# Antibody Fv design against carbonic anhydrase

The starting design was an antibody Fv whose heavy chain (HC) and light chain (LC) sat against a helix near the N-terminus of carbonic anhydrase, with the HC also reaching the neighbouring strands. All structures and outcomes here were computed, and none was tested experimentally.

Target: MFMNFVGFADVLSSWEKLLEGNKRFISGNLAKKDFSLEKRKELLKGQKPYAVVVGCSDSRVPPEIIFDQGLGDIFVIRVAGNVLDPVSLGSIEYAVEHLKTPLIVILGHTRCGAVQATIHSHGKAEGNLKAIVEKIMPAVANAKKVAKSEEDLLNKAIEENVKLQKEFMLKNSKIINKYVRANKVQIVMAIYDLETGEVKIIK

Starting design: VH: QVQLQQSGPGLVKPSGTLSLTCAVSGASINDIALISWVRQSPGRGLEWIGGILLNDYTIYSPSLKSRVTMSVDQPKNQFSLHLTSVTAADTAVYYCARVTYKGTYWGQGTLVTVSS VL: DIQLTQSPSSLSVSVGDRVTITCRASQAIGNKLAWYQQKPGKAPKLLLYAASNLASGVPSRFSGSGSGTDFTLTISSLQPEDFATYYCQHVGDYLFFGGGTKVEIK

Residues are numbered sequentially along each chain, without an antibody numbering scheme. Binder residues carry an HC or LC label, and all others belong to the target.

Target Phe8 was surrounded by HC Leu34, HC Leu53, HC Ile59 and LC Leu95. Further along the helix, HC Tyr101 lay against Ser13 and Glu16, while LC Lys32 formed a salt bridge with Asp10. In CDR-H2, HC Leu54 touched Trp15 and Val188, HC Tyr57 rested on Gln186, and HC Asn55 made a backbone hydrogen bond to Lys203. Each candidate was compared with its parent sequence, the best design up to that point.

## 1. HC I32F

When HC I32F was applied to the binder, predicted binding went up. Neither side chain held a steady target contact from this CDR-H1 position, although HC Leu54 gained packing against Ile201. The larger ring may have influenced the neighbouring loops, but the contacts offered no direct explanation. The substitution was carried forward.

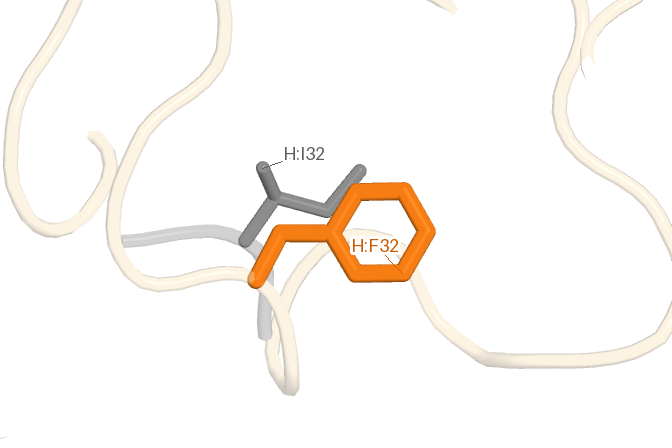
HC I32F is shown with no target residue near enough to draw; in the close-ups, old side chains are gray, new ones orange and target residues blue. In every panel, a dashed line is a polar contact in that particular model; some don't hold up in repeat predictions, and the text doesn't count them.

## 2. HC L53F and V99I

Compared with the parent sequence, HC L53F with V99I produced looser predicted binding. HC Leu53 had touched Phe8, Val11, Leu12 and Gln186, and phenylalanine kept the helix contacts but lost Gln186. HC position 99 only grazed Leu12 with either side chain, and the salt bridge from LC Lys32 to Asp10 disappeared. The added bulk may have disturbed the fit, though neither substitution was tested alone. Both were dropped.

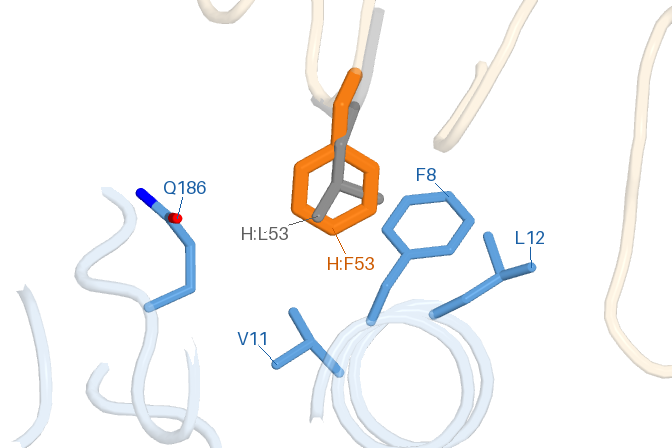
HC L53F is shown with target Phe8, Val11, Leu12 and Gln186.

## 3. HC L34M, L53Y and I59L; LC V91W

HC L34M, L53Y and I59L with LC V91W appeared to impair modelled binding. In the parent sequence, all three HC residues had packed against Phe8, and LC Val91 against Ala9. The candidate could not be placed reliably on the target, so its contacts were unknown. Reshaping so much of the pocket around Phe8 may have crowded it. The parent sequence was retained.

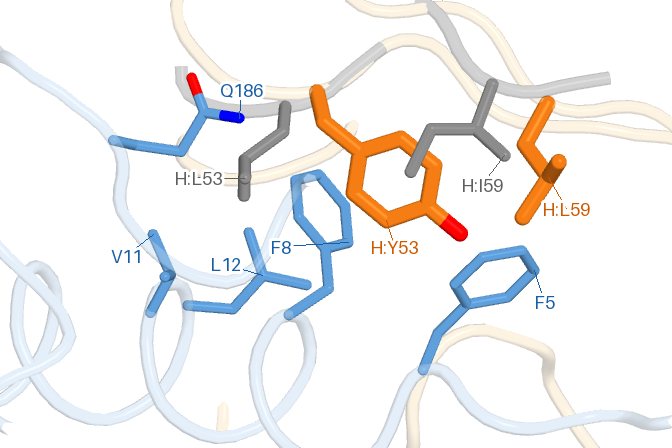
HC L53Y and I59L are shown with target Phe5, Phe8, Val11, Leu12 and Gln186.

## 4. HC Y57R and Y101W; LC G92S and D93L

Relative to the parent sequence, HC Y57R and Y101W with LC G92S and D93L made the Fv a poorer predicted binder. HC Tyr57 had hydrogen-bonded to Asn183 and leaned on Gln186, and HC Tyr101 had covered Ser13 and Glu16. The two LC residues had only skimmed the start of the helix. No dependable binding geometry emerged to show which substitution mattered, and none was kept.

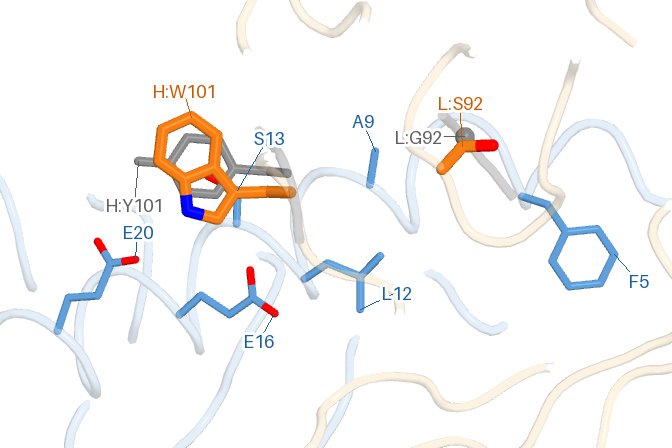
HC Y101W and LC G92S are shown with target Phe5, Ala9, Leu12, Ser13, Glu16 and Glu20.

## 5. LC D93S

When LC D93S was applied, predicted binding stayed about flat. The aspartate in CDR-L3 had brushed Gly7 and Phe8, and serine brushed Phe5 and Phe8, while HC Leu54 lost its contact with Ile201. The negative charge seemed to contribute little at this edge of the interface. The parent sequence was unchanged.

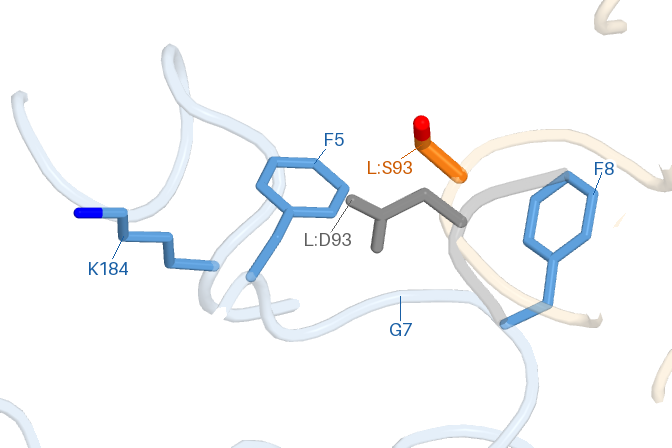
LC D93S is shown with target Phe5, Gly7, Phe8 and Lys184.

## 6. HC L34F and Y101V

Compared with the parent sequence, HC L34F with Y101V produced roughly equivalent computed binding. HC Phe34 kept the contact with Phe8 but lost Leu12. HC Val101 still touched Ser13 and Glu16, adding Leu12 and a backbone hydrogen bond to Glu16. Elsewhere, HC Asp56 gained a salt bridge with Lys166, and HC Ala33 came away from Glu16. Gains and losses may have cancelled, and the pair was not adopted.

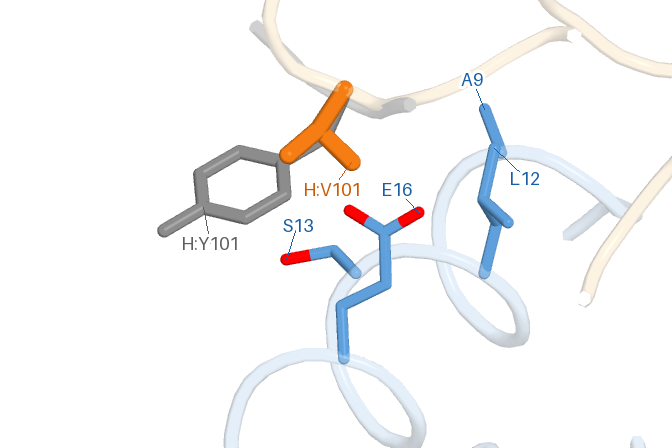
HC Y101V is shown with target Ala9, Leu12, Ser13 and Glu16.

## 7. HC Y57F; LC G92P

HC Y57F with LC G92P appeared to impair predicted binding severely. HC Tyr57 had hydrogen-bonded to Asn183, and LC Gly92 had lain lightly against Phe8 and Ala9. The candidate had no trustworthy placement. Phenylalanine lacks the tyrosine hydroxyl, while proline restricts the backbone and removes its amide hydrogen, so either could have been responsible. Both were discarded.

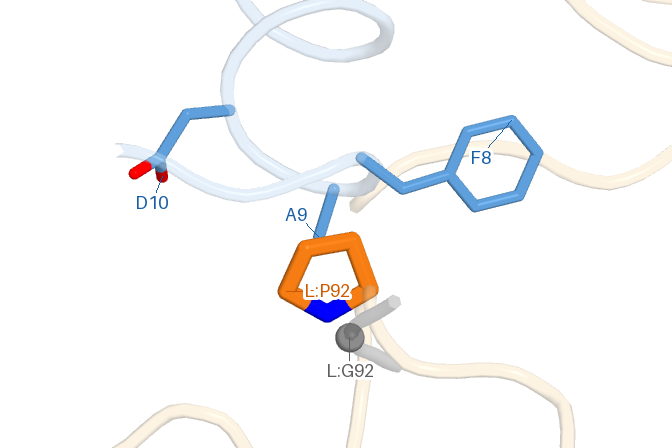
LC G92P is laid onto the earlier design's pose, beside target Phe8, Ala9 and Asp10.

## 8. HC L34M and T100Y; LC Q27H and G92D

Relative to the parent sequence, HC L34M and T100Y with LC Q27H and G92D made the Fv a much poorer predicted binder. HC Leu34 had packed against Phe8 and Leu12, and HC Thr100 against Glu16, whereas LC Gln27 had no lasting contact. The new complex was too uncertain to interpret. An aspartate replacing LC Gly92 might have been unwelcome near Asp10, but that effect was not isolated. The set was dropped.

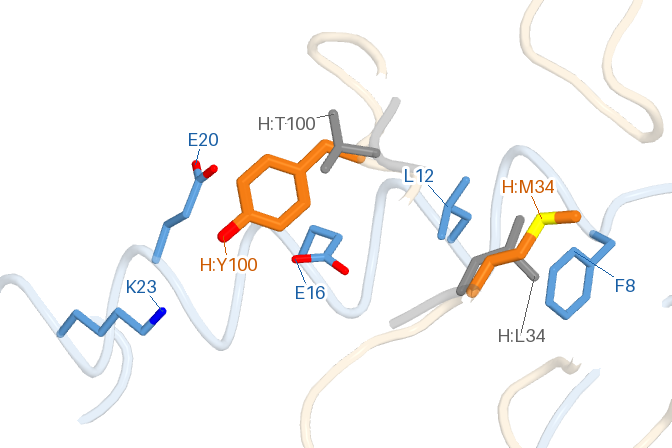
HC T100Y and L34M are shown with target Phe8, Leu12, Glu16, Glu20 and Lys23.

## 9. HC I59V

With HC I59V applied, expected binding stayed about level. Valine is one carbon smaller than isoleucine but still reached Phe8, suggesting that the extra carbon was dispensable. HC Arg98 also came close to the like-charged Lys23, with no evident net cost. The parent sequence stayed as it was.

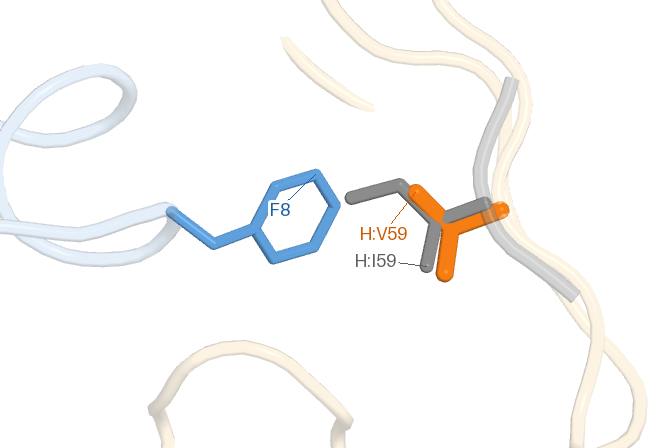
HC I59V is shown with target Phe8.

## 10. HC L34Y; LC G92W

Compared with the parent sequence, HC L34Y with LC G92W produced far looser predicted binding. Both original residues had bordered Phe8, and the candidate found no convincing position on the target. Two large aromatics may have left too little room for the helix. A ring at HC position 34 had been tolerated in candidate 6, which cast more suspicion on the added hydroxyl or the tryptophan. Neither substitution was kept.

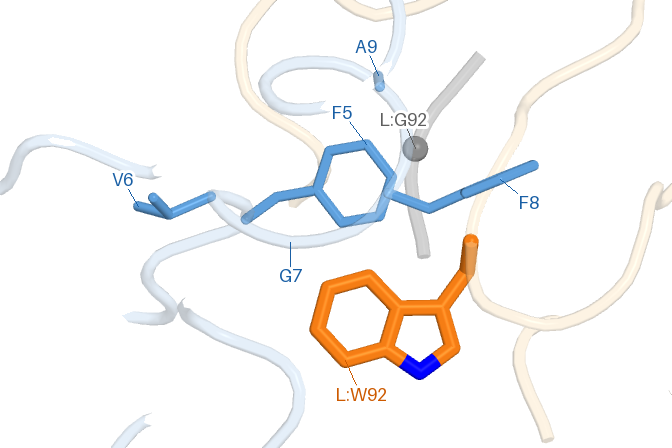
LC G92W is shown with target Phe5, Val6, Gly7, Phe8 and Ala9.

## 11. LC K32A and V91L

LC K32A with V91L appeared to improve predicted binding greatly. LC Ala32 gave up the salt bridge with Asp10 and only grazed Ala9. The binder shifted, and LC Leu91 kept the packing against Ala9 while forming backbone-to-backbone hydrogen bonds with Phe8 and Ala9. LC Gly92 gained a similar bond with Phe8. HC Asp56 paired with Lys166, HC Tyr101 traded Glu16 for Ala9, and HC Ala33 also lost Glu16.

The first turn of a helix exposes unpaired backbone amides, and seating CDR-L3 against them plausibly outweighed the lost salt bridge. The two substitutions could not be credited separately, and both were carried forward.

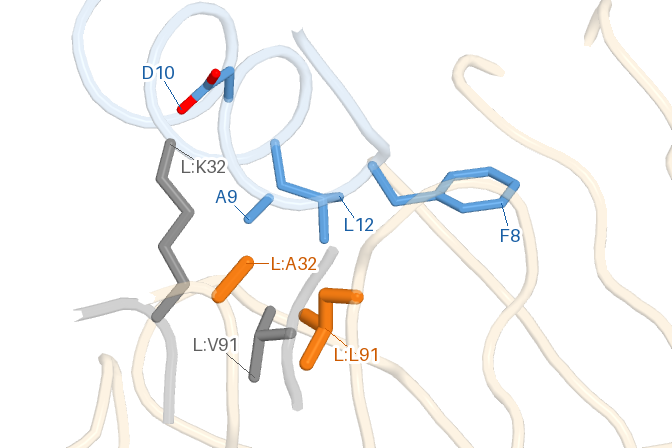
LC V91L and K32A are shown with target Phe8, Ala9, Asp10 and Leu12.

## 12. HC Y57H and I59V

Relative to the parent sequence, HC Y57H with I59V made the Fv a better predicted binder. HC His57 kept the hydrogen bond to Asn183 and the contact with Gln186 but no longer packed against Asn183. HC Val59 still touched Phe8. Because HC I59V alone had been neutral, the compact polar ring of histidine was a plausible source of the gain, although that earlier test used a different parent sequence. Both substitutions were kept.

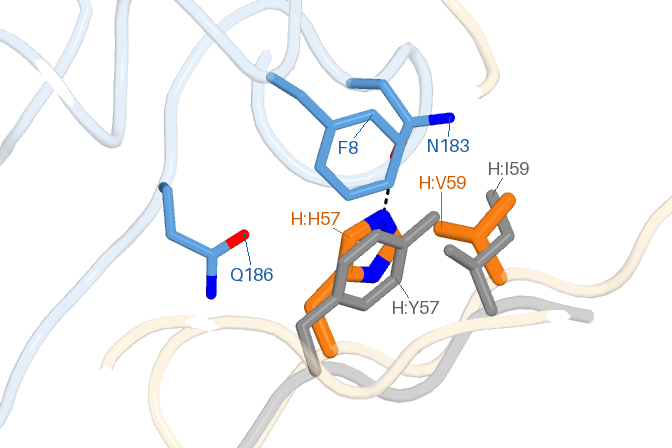
HC Y57H and I59V are shown with target Phe8, Asn183 and Gln186.

## 13. HC L34V; LC D93Y

When HC L34V and LC D93Y were applied, predicted binding went down sharply. HC Leu34 had contacted Phe8 and Leu12, and LC Asp93 had by now settled against Phe5. The candidate's binding mode was unresolved. Valine may have been too short to line the pocket, or tyrosine too bulky for its rim. The pair was rejected.

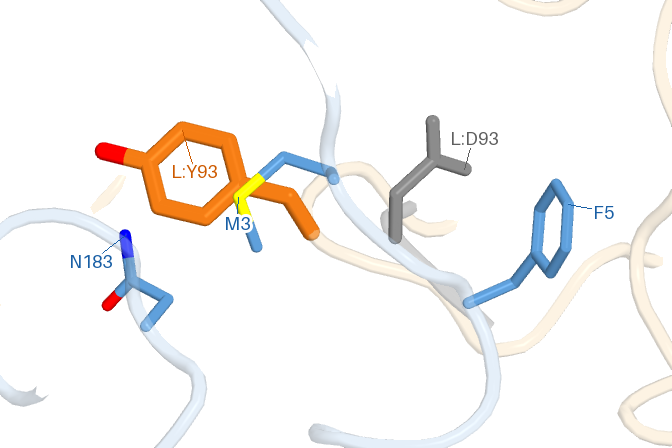
LC D93Y is shown with target Met3, Phe5 and Asn183.

## 14. HC I35W, T58P and G103S; LC D93S

Compared with the parent sequence, HC I35W, T58P and G103S with LC D93S produced tighter predicted binding. None of the three HC positions held a steady target contact before or after. LC Ser93 exchanged the packing against Phe5 for glancing contacts with Gly7, Phe8 and Lys184.

The binder moved, however, bringing HC Phe32 onto Val11, Leu12 and Trp15. These target residues lost their contacts with HC Leu53, HC Leu34 and HC Leu54, respectively. The substitutions may have acted indirectly, letting one aromatic ring cover a hydrophobic patch previously shared among leucines. No single one could be credited, and all four were carried forward.

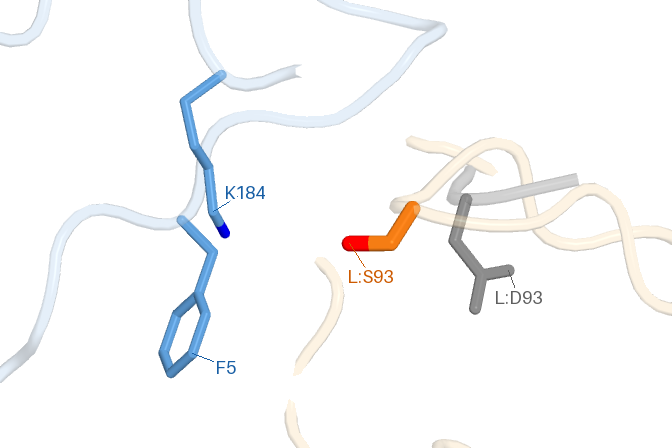
LC D93S is shown with target Phe5 and Lys184.

## 15. HC L54E

HC L54E appeared to have essentially no effect on predicted binding. Leucine had packed against Gln186 and Ile201, whereas glutamate formed a salt bridge with Lys203. The charge pair seemed to compensate for the lost packing, and the parent sequence was retained.

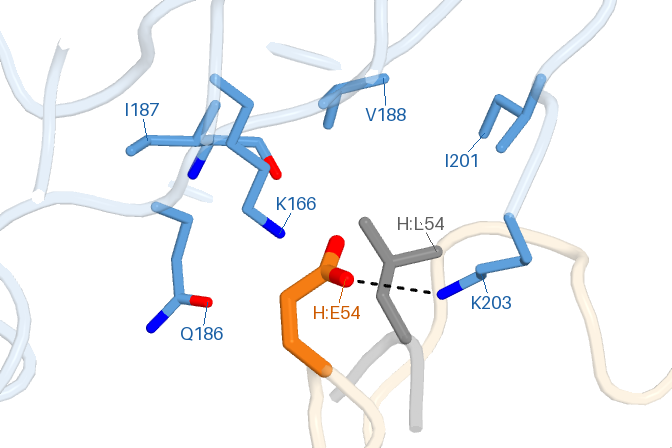
HC L54E is shown with target Lys166, Gln186, Ile187, Val188, Ile201 and Lys203.

## The final design

Candidate 14 was the best overall and was predicted to bind far better than the starting design. It carried HC I32F, I35W, Y57H, T58P, I59V and G103S, together with LC K32A, V91L and D93S, and its interface was modelled with confidence.

Final design: VH: QVQLQQSGPGLVKPSGTLSLTCAVSGASINDFALWSWVRQSPGRGLEWIGGILLNDHPVYSPSLKSRVTMSVDQPKNQFSLHLTSVTAADTAVYYCARVTYKSTYWGQGTLVTVSS VL: DIQLTQSPSSLSVSVGDRVTITCRASQAIGNALAWYQQKPGKAPKLLLYAASNLASGVPSRFSGSGSGTDFTLTISSLQPEDFATYYCQHLGSYLFFGGGTKVEIK

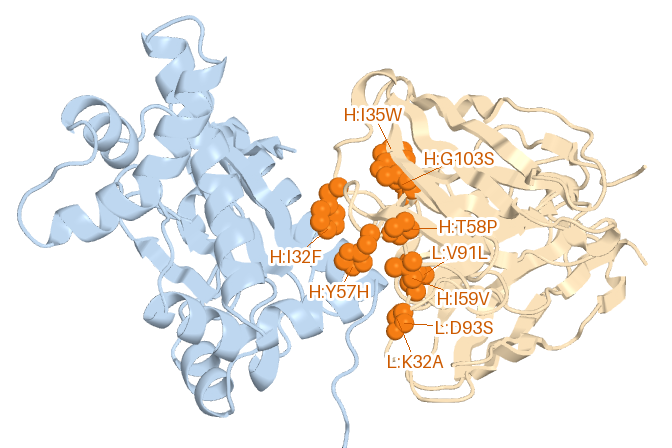
The whole final complex is shown with the target pale blue, the binder pale orange and the side chains that differ from the start as orange spheres.

## What this target wanted from a binder

The predictions favored an aliphatic pocket around target Phe8, built from HC Leu34, HC Leu53, HC Val59 and LC Leu95. They also favored an aromatic ring between the helix and the strands, where HC Phe32 finally contacted Val11, Leu12, Trp15, Leu103, Gln186, Val188 and Ile201.

At the start of the helix, the preferred arrangement had LC Leu91 and LC Gly92 bonded backbone to backbone with Ala9 and Phe8, accompanied by a small residue at LC position 32. Around this core, HC His57 supplied a hydrogen bond to Asn183, HC Tyr101 covered Leu12, Ser13 and Glu16, and the positive HC Lys102 paired with Glu20. HC position 54 accepted either leucine or glutamate.

The predictions disfavored candidates that replaced LC Gly92, put an aromatic at HC position 53, put a bulky residue at LC position 93, or changed HC Leu34 to methionine, tyrosine or valine. Each of these came with other substitutions, so they are cautions whose individual costs remained unknown.